Shaping a nanobody against Rpl35a

The target is Rpl35a from Apansporoblastina, possibly a single domain of it: MSCELLEKTTIKGTFVSHRRGQRRLHPKQAILTIDNVYSKDSAEKYLKNAVLFTYTRPEGEVVRIQGRIMAVHGNKGAVRATFERNLNPKAMGQRVFIKLYKVEE

The starting binder is a nanobody of 119 residues: QVQLQESGGGLVQSGGSLRLSCAASRNSYFLLWMGWYRQAPGNQRELVASIDINGKTYYVDSVKGRFTISRDIAENTVYLQMNSLNPEDTAVYYCKGIWDYYDRLEPYWGKGTQVTVSS

Folding the sequences together gives this model.
């Protein structure tokens, strides 16, 4: 199996905000934009893609929080994603990295 | 697999400078983080400096202001500029990279390069 083909390119995006309105009744979702994606049709191509948020702790160790694109958000290319842990609101505006492979479920 | 190759170590007098390089083999794995560790005889390996995919750096207190980590814009080589070296910096310096492979982290280590600082 050639894992190299799955990791050759990542697409950059930005964590914009949390989805409003259902704090306890629905899993929290993050709203992301995707670089150079400006329409609903273009955004639909990324449904189910894996998404990575990562940062470095003050002690120097890397932290990885993986997510998955669940749905298109609005008509201007934004998407909603779930992450294995909720992203810190202070991370709004920071980069996410969208993988070229999809994650089922 | 990712292969890491360190270079730039050697013997230098106290107060001198060295620049270490760590070249990663080209691979499709997604690079999250690279760092330098050092290990003196009889001691545990310690993290000295690191840089992540966002460009955020870390330095252990004993090297702050003296060491600078940087990376090639092409993302295959990381550097450690070591200035104002003293004998306590003598160690084998190891490069480590952490790659994202599907849904897990994949760490890889270089073989190490000796840095010796004489008085």
């Amino acid at each position: 199996m050639s894992c190299e083909l799955l990791e050759k390119t990542t697409i950059k995006g930005t964590f914009v905000s949390h989805r409003r309105g259902q704090r306890r009744l629905h899993p929290k979702q993050a709203i992301l934009t995707i670089d150079n994606v400006y329409s609903k049709d273009s955004a639909e191509k990324y449904l189910k893609n894996a998404v990575l948020f990562t940062y470095t702790r003050p002690e120097g160790e890397v932290v990885r929080i993986q997510g998955r694109i669940m749905a298109v958000h609005g008509n201007k290319g934004a998407v909603r994603a779930t992450f294995e842990r909720n992203l810190n609101p202070k991370a709004m505006g920071q980069r996410v990295f969208i993988k070229l492979y999809k994650v089922e479920e | 697999q990712v292969q890491l190759q360190e270079s730039g170590g050697g013997l230098v007098q106290s107060g001198g400078s060295l620049r270490l390089s760590c070249a990663a083999s080209r691979n499709s794995y997604f690079l999250l983080w690279m760092g330098w560790y050092r290990q003196a005889p009889g001691n545990q390996r310690e993290l000295v400096a690191s840089i992540d995919i966002n460009g955020k750096t870390y330095y252990v207190d004993s090297v702050k202001g003296r060491f600078t980590i940087s990376r090639d814009i092409a993302e295959n080589t990381v550097y450690l500029q070591m200035n104002s070296l003293n004998p306590e910096d003598t160690a084998v310096y190891y490069c480590k990279g952490i790659w994202d492979y599907y849904d897990r982290l994949e760490p890889y280590w270089g073989k190490g390069t000796q840095v010796t600082v004489s008085s």

The site is a patch of target strands bearing L52, T54, T56, V62, R64 and F97, with T10 and K99 in neighbouring loops. All three of the nanobody's binding loops, CDR1, CDR2 and CDR3, reach it. Residues are numbered sequentially along each chain, not by an antibody convention.

Every structure and outcome here is a computed prediction, with no affinity measurement behind it. Each step makes one substitution in the binder and compares the result with the incumbent, the best design so far.

What does Y101E do in CDR3? The modelled interface deteriorates. The binder's Y101 has no steady contact with the target, yet with glutamate there the complex has no reliable pose. The contacts do not explain this. The tyrosine may support its own loop, or another negative charge may be unwelcome near the binder's D100 and D103.

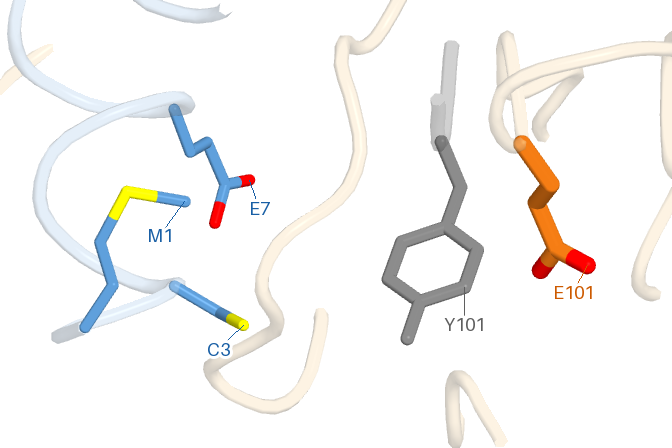
Y101E near target M1, C3 and E7, with the old side chain gray, the new one orange and target residues blue. Here and below, any dashes link polar atoms that lie close in one sampled model; the text counts only contacts that most of the models share.

How does L105T, further along CDR3, compare? The modelled interface is essentially unchanged. Leucine lies against the target's R64, and the smaller, more polar threonine does too. Arginine has a hydrocarbon stem as well as a charged tip, so it can plausibly accommodate either neighbour. The incumbent keeps its leucine.

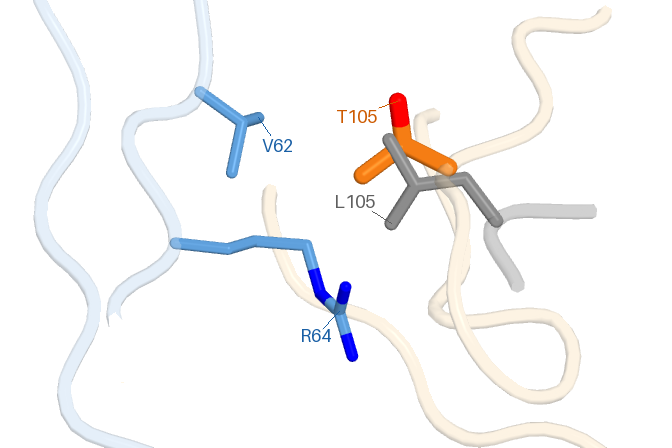
L105T with target V62 and R64.

What follows from N54V in CDR2? The modelled interface deteriorates sharply. The binder's N54 hydrogen-bonds to the backbone of target T54, and the valine variant cannot be placed with confidence. Valine's side chain can neither donate nor accept a hydrogen bond, which suggests that this polar link helps locate CDR2 on the strand.

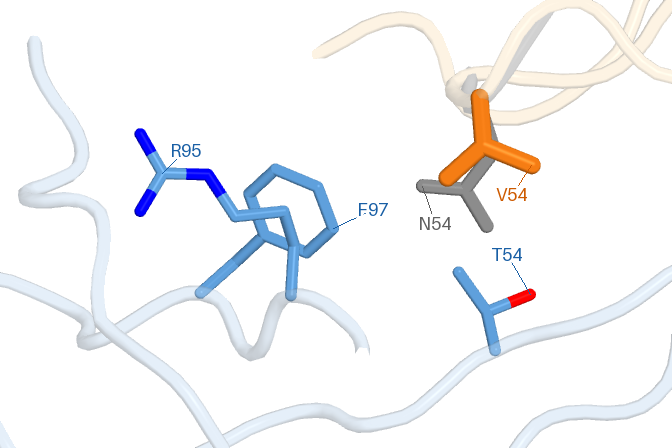
N54V laid onto the incumbent's pose, with target T54, R95 and F97.

How does the design respond to F30H in CDR1? There is a large deterioration in the modelled interface. The binder's F30 rests on target T10, L52, F97 and K99, whereas histidine gives no dependable pose. Histidine keeps a flat ring but adds polar nitrogens, probably a poor match for a patch that includes leucine and phenylalanine.

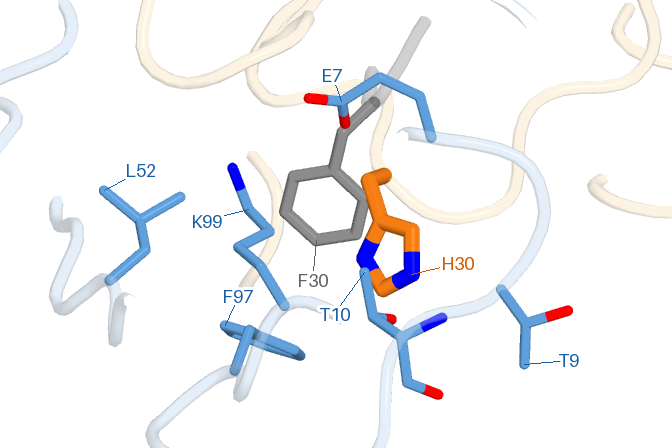
F30H laid onto the incumbent's pose, with target T10, L52, F97 and K99.

What comes of I98Y in CDR3? The modelled interface deteriorates badly. The binder's I98 sits against target V62, a simple meeting of two branched, nonpolar side chains. With tyrosine, the prediction settles on no clear arrangement. The long ring may be too bulky here, particularly as the binder's L32 and W33 also gather around V62.

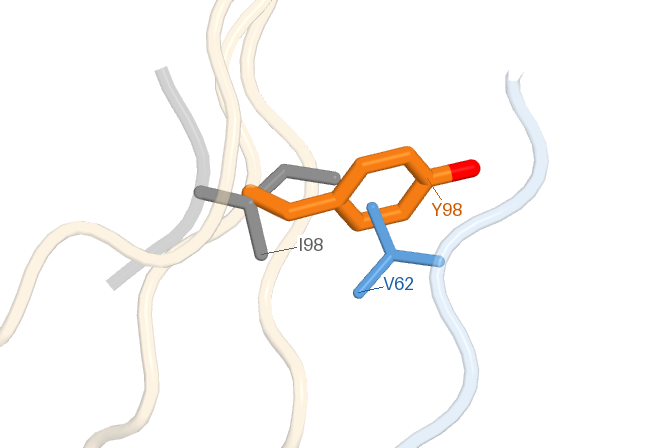
I98Y with target V62.

What is the effect of D103W, also in CDR3? The modelled interface deteriorates. The binder's D103 uses its backbone to hydrogen-bond to target R64. Tryptophan keeps that bond and adds packing against target L52, R64, I65 and Q66, but the pose shifts. Making room for the large ring may compromise the fit elsewhere, so touching more of the target need not make a better design.

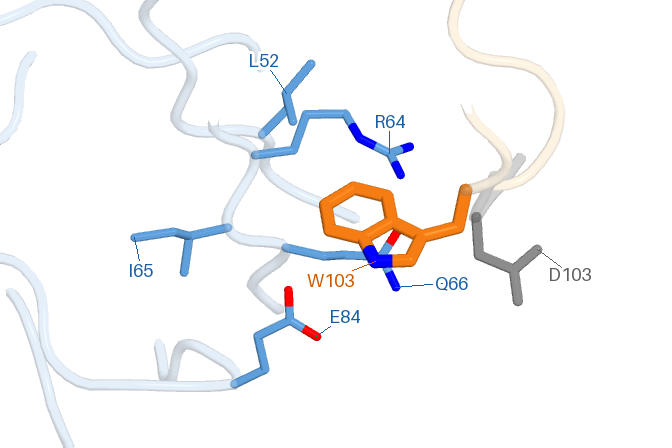
D103W with target L52, R64, I65 and Q66.

Where does L32I in CDR1 leave the design? The modelled interface holds about level. Both leucine and isoleucine contact target V62, although the pose moves with the exchange. The two have the same size and nonpolar character, and the position seems to tolerate their different branching. Leucine stays in the incumbent.

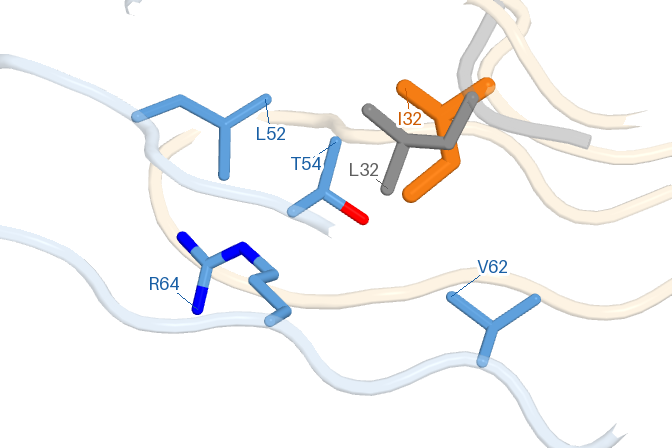
L32I with target L52, T54, V62 and R64.

What happens with F30L in CDR1? The modelled interface improves, and this variant becomes the incumbent. Where phenylalanine touches target T10, L52, F97 and K99, leucine keeps only T10, so the contacts alone do not account for the gain. Taken with the histidine result, it suggests that the position suits a nonpolar side chain and needs no ring. The smaller leucine may let the loop settle more comfortably.

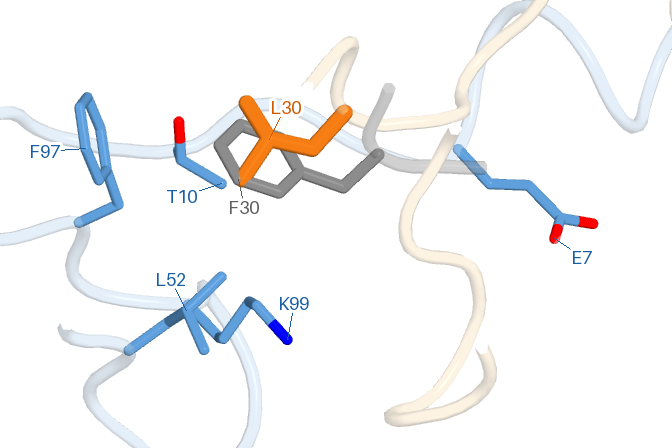
F30L with target E7, T10, L52, F97 and K99.

How does I98P fare in CDR3? The modelled interface deteriorates severely. Isoleucine's contact with target V62 gives way to a complex with no trustworthy pose. Proline is nonpolar, but it restricts the backbone and lacks an amide hydrogen. Since tyrosine also does poorly, the position appears to need both isoleucine's moderate size and an ordinary backbone.

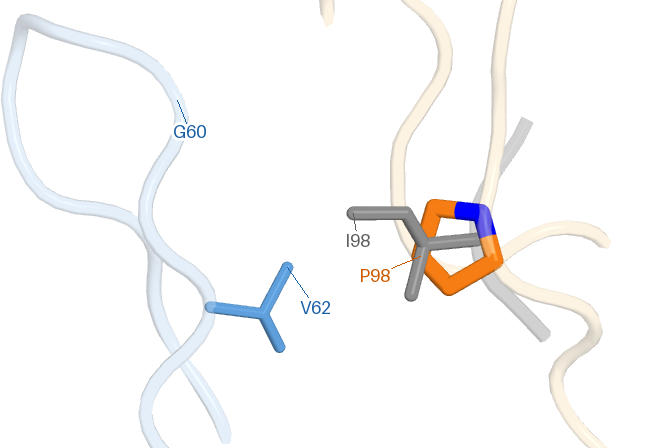
I98P laid onto the incumbent's pose, with target G60 and V62.

What does I53D bring to CDR2? It brings a steep deterioration of the modelled interface. The binder's I53 leans on the ring of target F97, and the aspartate variant has no well-defined placement. A likely reason is that a short, charged side chain gives up the hydrophobic contact and is costly to shield from water beside an aromatic ring.

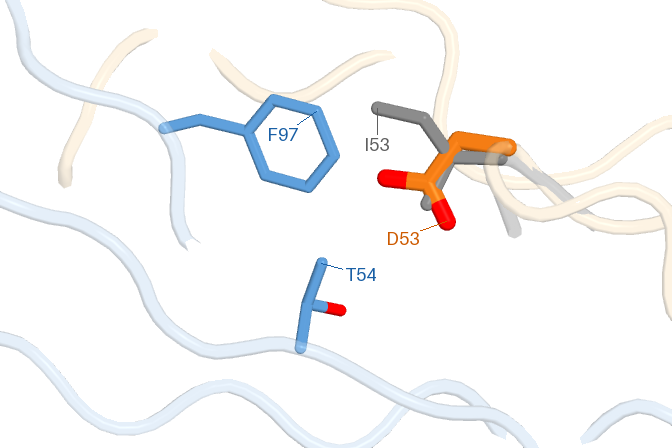
I53D laid onto the incumbent's pose, with target T54 and F97.

What is the result of L32F in CDR1? The modelled interface deteriorates markedly. The binder's L32 packs against target V62, but with phenylalanine the binding arrangement becomes uncertain. Isoleucine is tolerated here and all three residues are hydrophobic, so size or shape is the probable limit. The space by V62 seems suited to an aliphatic chain.

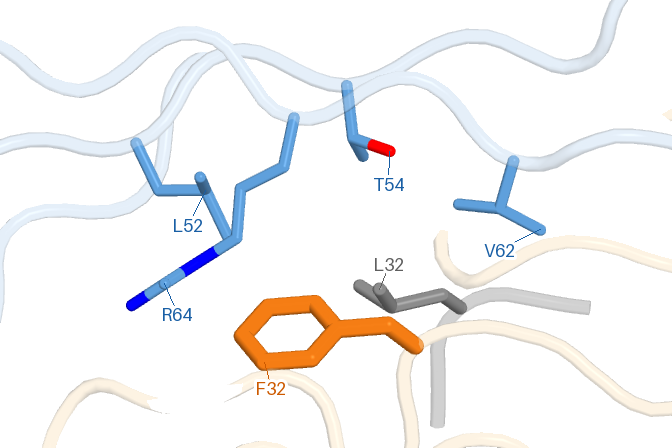
L32F with target L52, T54, V62 and R64.

What changes with L105G in CDR3? The modelled interface deteriorates. Leucine's packing against target R64 dwindles to a marginal touch, and the binder's D103 loses a hydrogen bond that it makes to target Q66 in the incumbent. Glycine has no side chain and allows more backbone motion, so it may both uncover R64 and loosen the loop, which threonine apparently avoids.

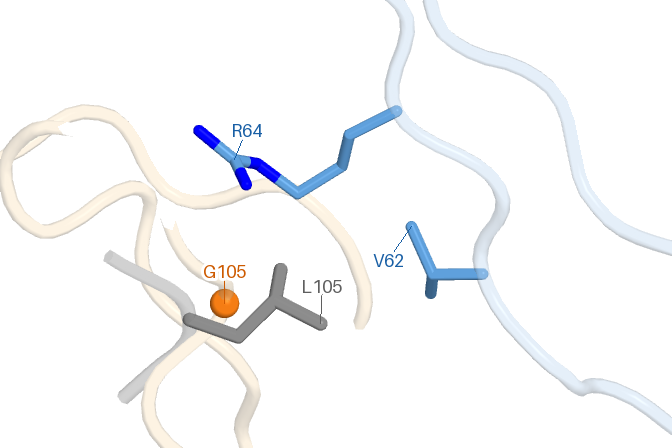
L105G with target V62 and R64.

How does Y102P play out in CDR3? The modelled interface improves, and the substitution joins F30L in the incumbent. In the preceding design, the binder's Y102 only grazes the target's Y101, and proline likewise only brushes target R64 and Q66.

The clearer change is in the neighbours. The binder's Y101 gains a backbone hydrogen bond to target R64, while its D103 loses both a backbone bond to R64 and the bond to target Q66. Proline may help by holding the loop in a shape that presents a different stretch of backbone to the arginine.

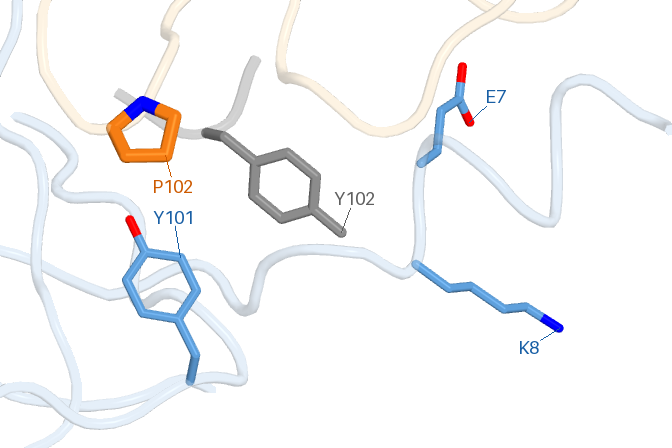
Y102P with target E7, K8 and Y101.

What does L105V do in CDR3? The modelled interface deteriorates. Valine contacts target R64 just as leucine does, so the contacts leave the loss unexplained. Shorter reach cannot be the whole story, because the similarly sized threonine makes little difference. That comparison predates F30L and Y102P, however, and the rearranged loop may be more demanding.

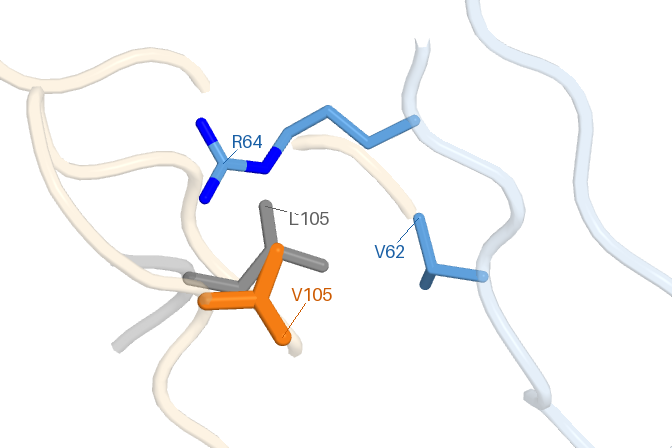
L105V with target V62 and R64.

What is the outcome of W33Y in CDR1? The modelled interface improves, and the incumbent takes on the tyrosine. The binder's W33 packs against target V62 and hydrogen-bonds to the backbone of target G60. Tyrosine gives up that bond but lies against target T56, G60 and V62 together. Its narrower ring may fit this surface more closely, enough to outweigh the lost polar contact.

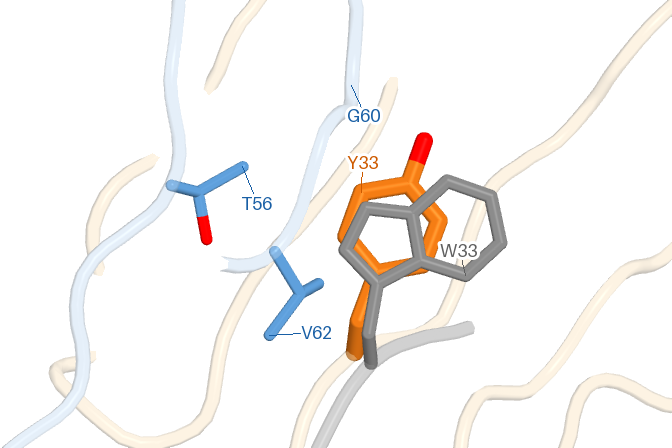
W33Y with target T56, G60 and V62.

How does the design take I53R in CDR2? The modelled interface deteriorates heavily. Isoleucine rests on target F97, while arginine leaves the complex without a credible pose. Arginine can stack on aromatic rings, but there is no sign of that helping here. With charges of both signs faring so poorly, the likeliest reading is that F97 calls for a compact hydrophobic partner.

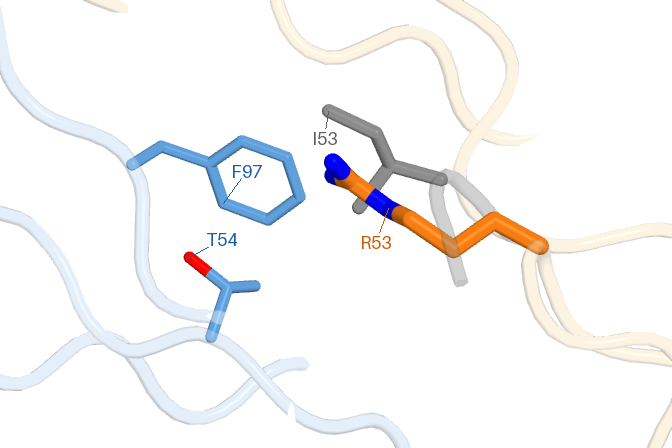
I53R laid onto the incumbent's pose, with target T54 and F97.

What follows from P102E in CDR3? The modelled interface deteriorates greatly. Proline's light touch on target R64 and Q66 is replaced by no steady contact, and the pose shifts. The binder's L32 leaves target T54, its Y33 leaves target V62, and its D52 loses a hydrogen bond to target T56.

In exchange, the binder's L47 and Y58 meet target E59 and P58 respectively, and its D103 regains the backbone bond to target R64. Such widespread changes support the idea that position 102 acts through loop shape, with consequences as far away as CDR1 and CDR2.

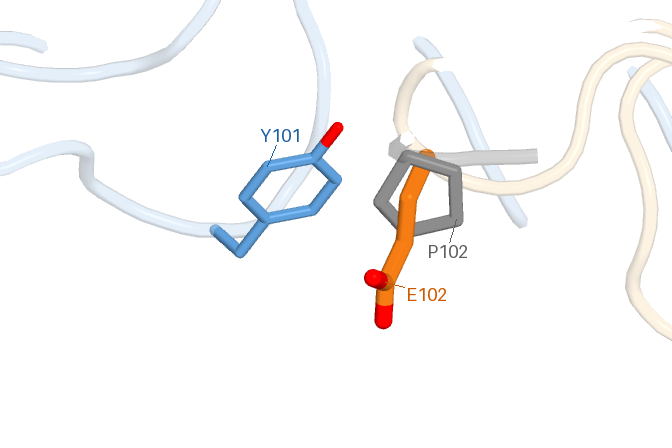
P102E with target Y101.

What happens with N27V in CDR1? The modelled interface improves, making this the new incumbent. The binder's N27 has no lasting target contact, whereas V27 forms a backbone hydrogen bond to K8 in a target helix. The binder's Y29 also gains packing against target E7, and its L30 against K8. Valine's side chain cannot make that hydrogen bond, so it probably acts by favoring a loop conformation that brings CDR1 up to the helix.

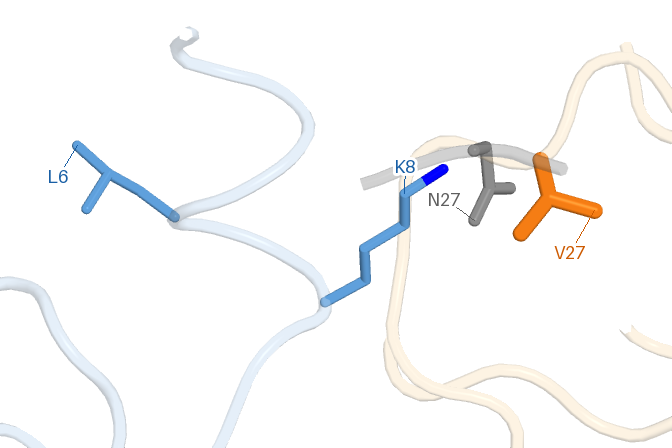
N27V with target L6 and K8.

The best design overall carries N27V/F30L/W33Y/Y102P. Its modelled interface is greatly improved over the start and is predicted with confidence.

Its sequence is: QVQLQESGGGLVQSGGSLRLSCAASRVSYLLLYMGWYRQAPGNQRELVASIDINGKTYYVDSVKGRFTISRDIAENTVYLQMNSLNPEDTAVYYCKGIWDYPDRLEPYWGKGTQVTVSS

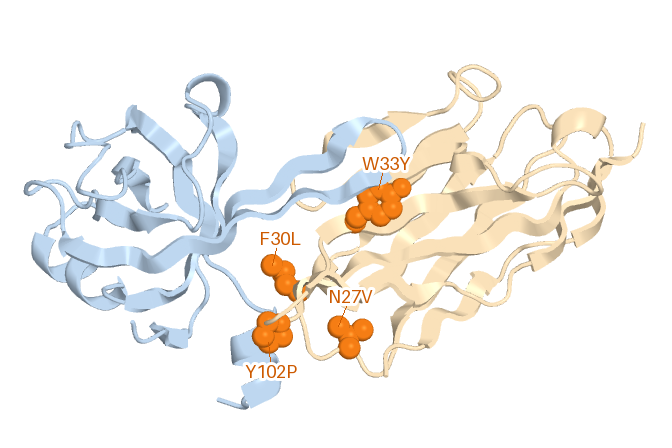
The whole final complex, with the target pale blue, the binder pale orange and the side chains that differ from the start as orange spheres.

What, then, does this target want from a binder? The predictions favor closely fitted, mostly nonpolar side chains over its strands. Around target V62, that means leucine or isoleucine at binder position 32, isoleucine at 98 and tyrosine at 33. Target F97 suits the binder's I53, and leucine is the safest choice at binder position 105, against target V62 and R64. At the helix bearing target E7 and K8, the favored binder residues are V27 and L30, with Y29 packing between them in the sequence.

Polar contacts appear to fix the alignment. The binder's N54 bonds to the backbone of target T54 and is worth keeping. Its D52 bonds to target T56, and its D100 forms salt bridges with target R64 and K99, although neither aspartate is tested by substitution. Proline is favored at binder position 102, where the final design offers the backbone of both Y101 and P102 to target R64.

The predictions argue against aromatic bulk at binder positions 32, 98 and 103, charge at 53, glutamate at 101 or 102, histidine at 30, valine at 54, proline at 98, and glycine or valine at 105. Across the site, they seem to favor fit and loop shape over the sheer extent of contact.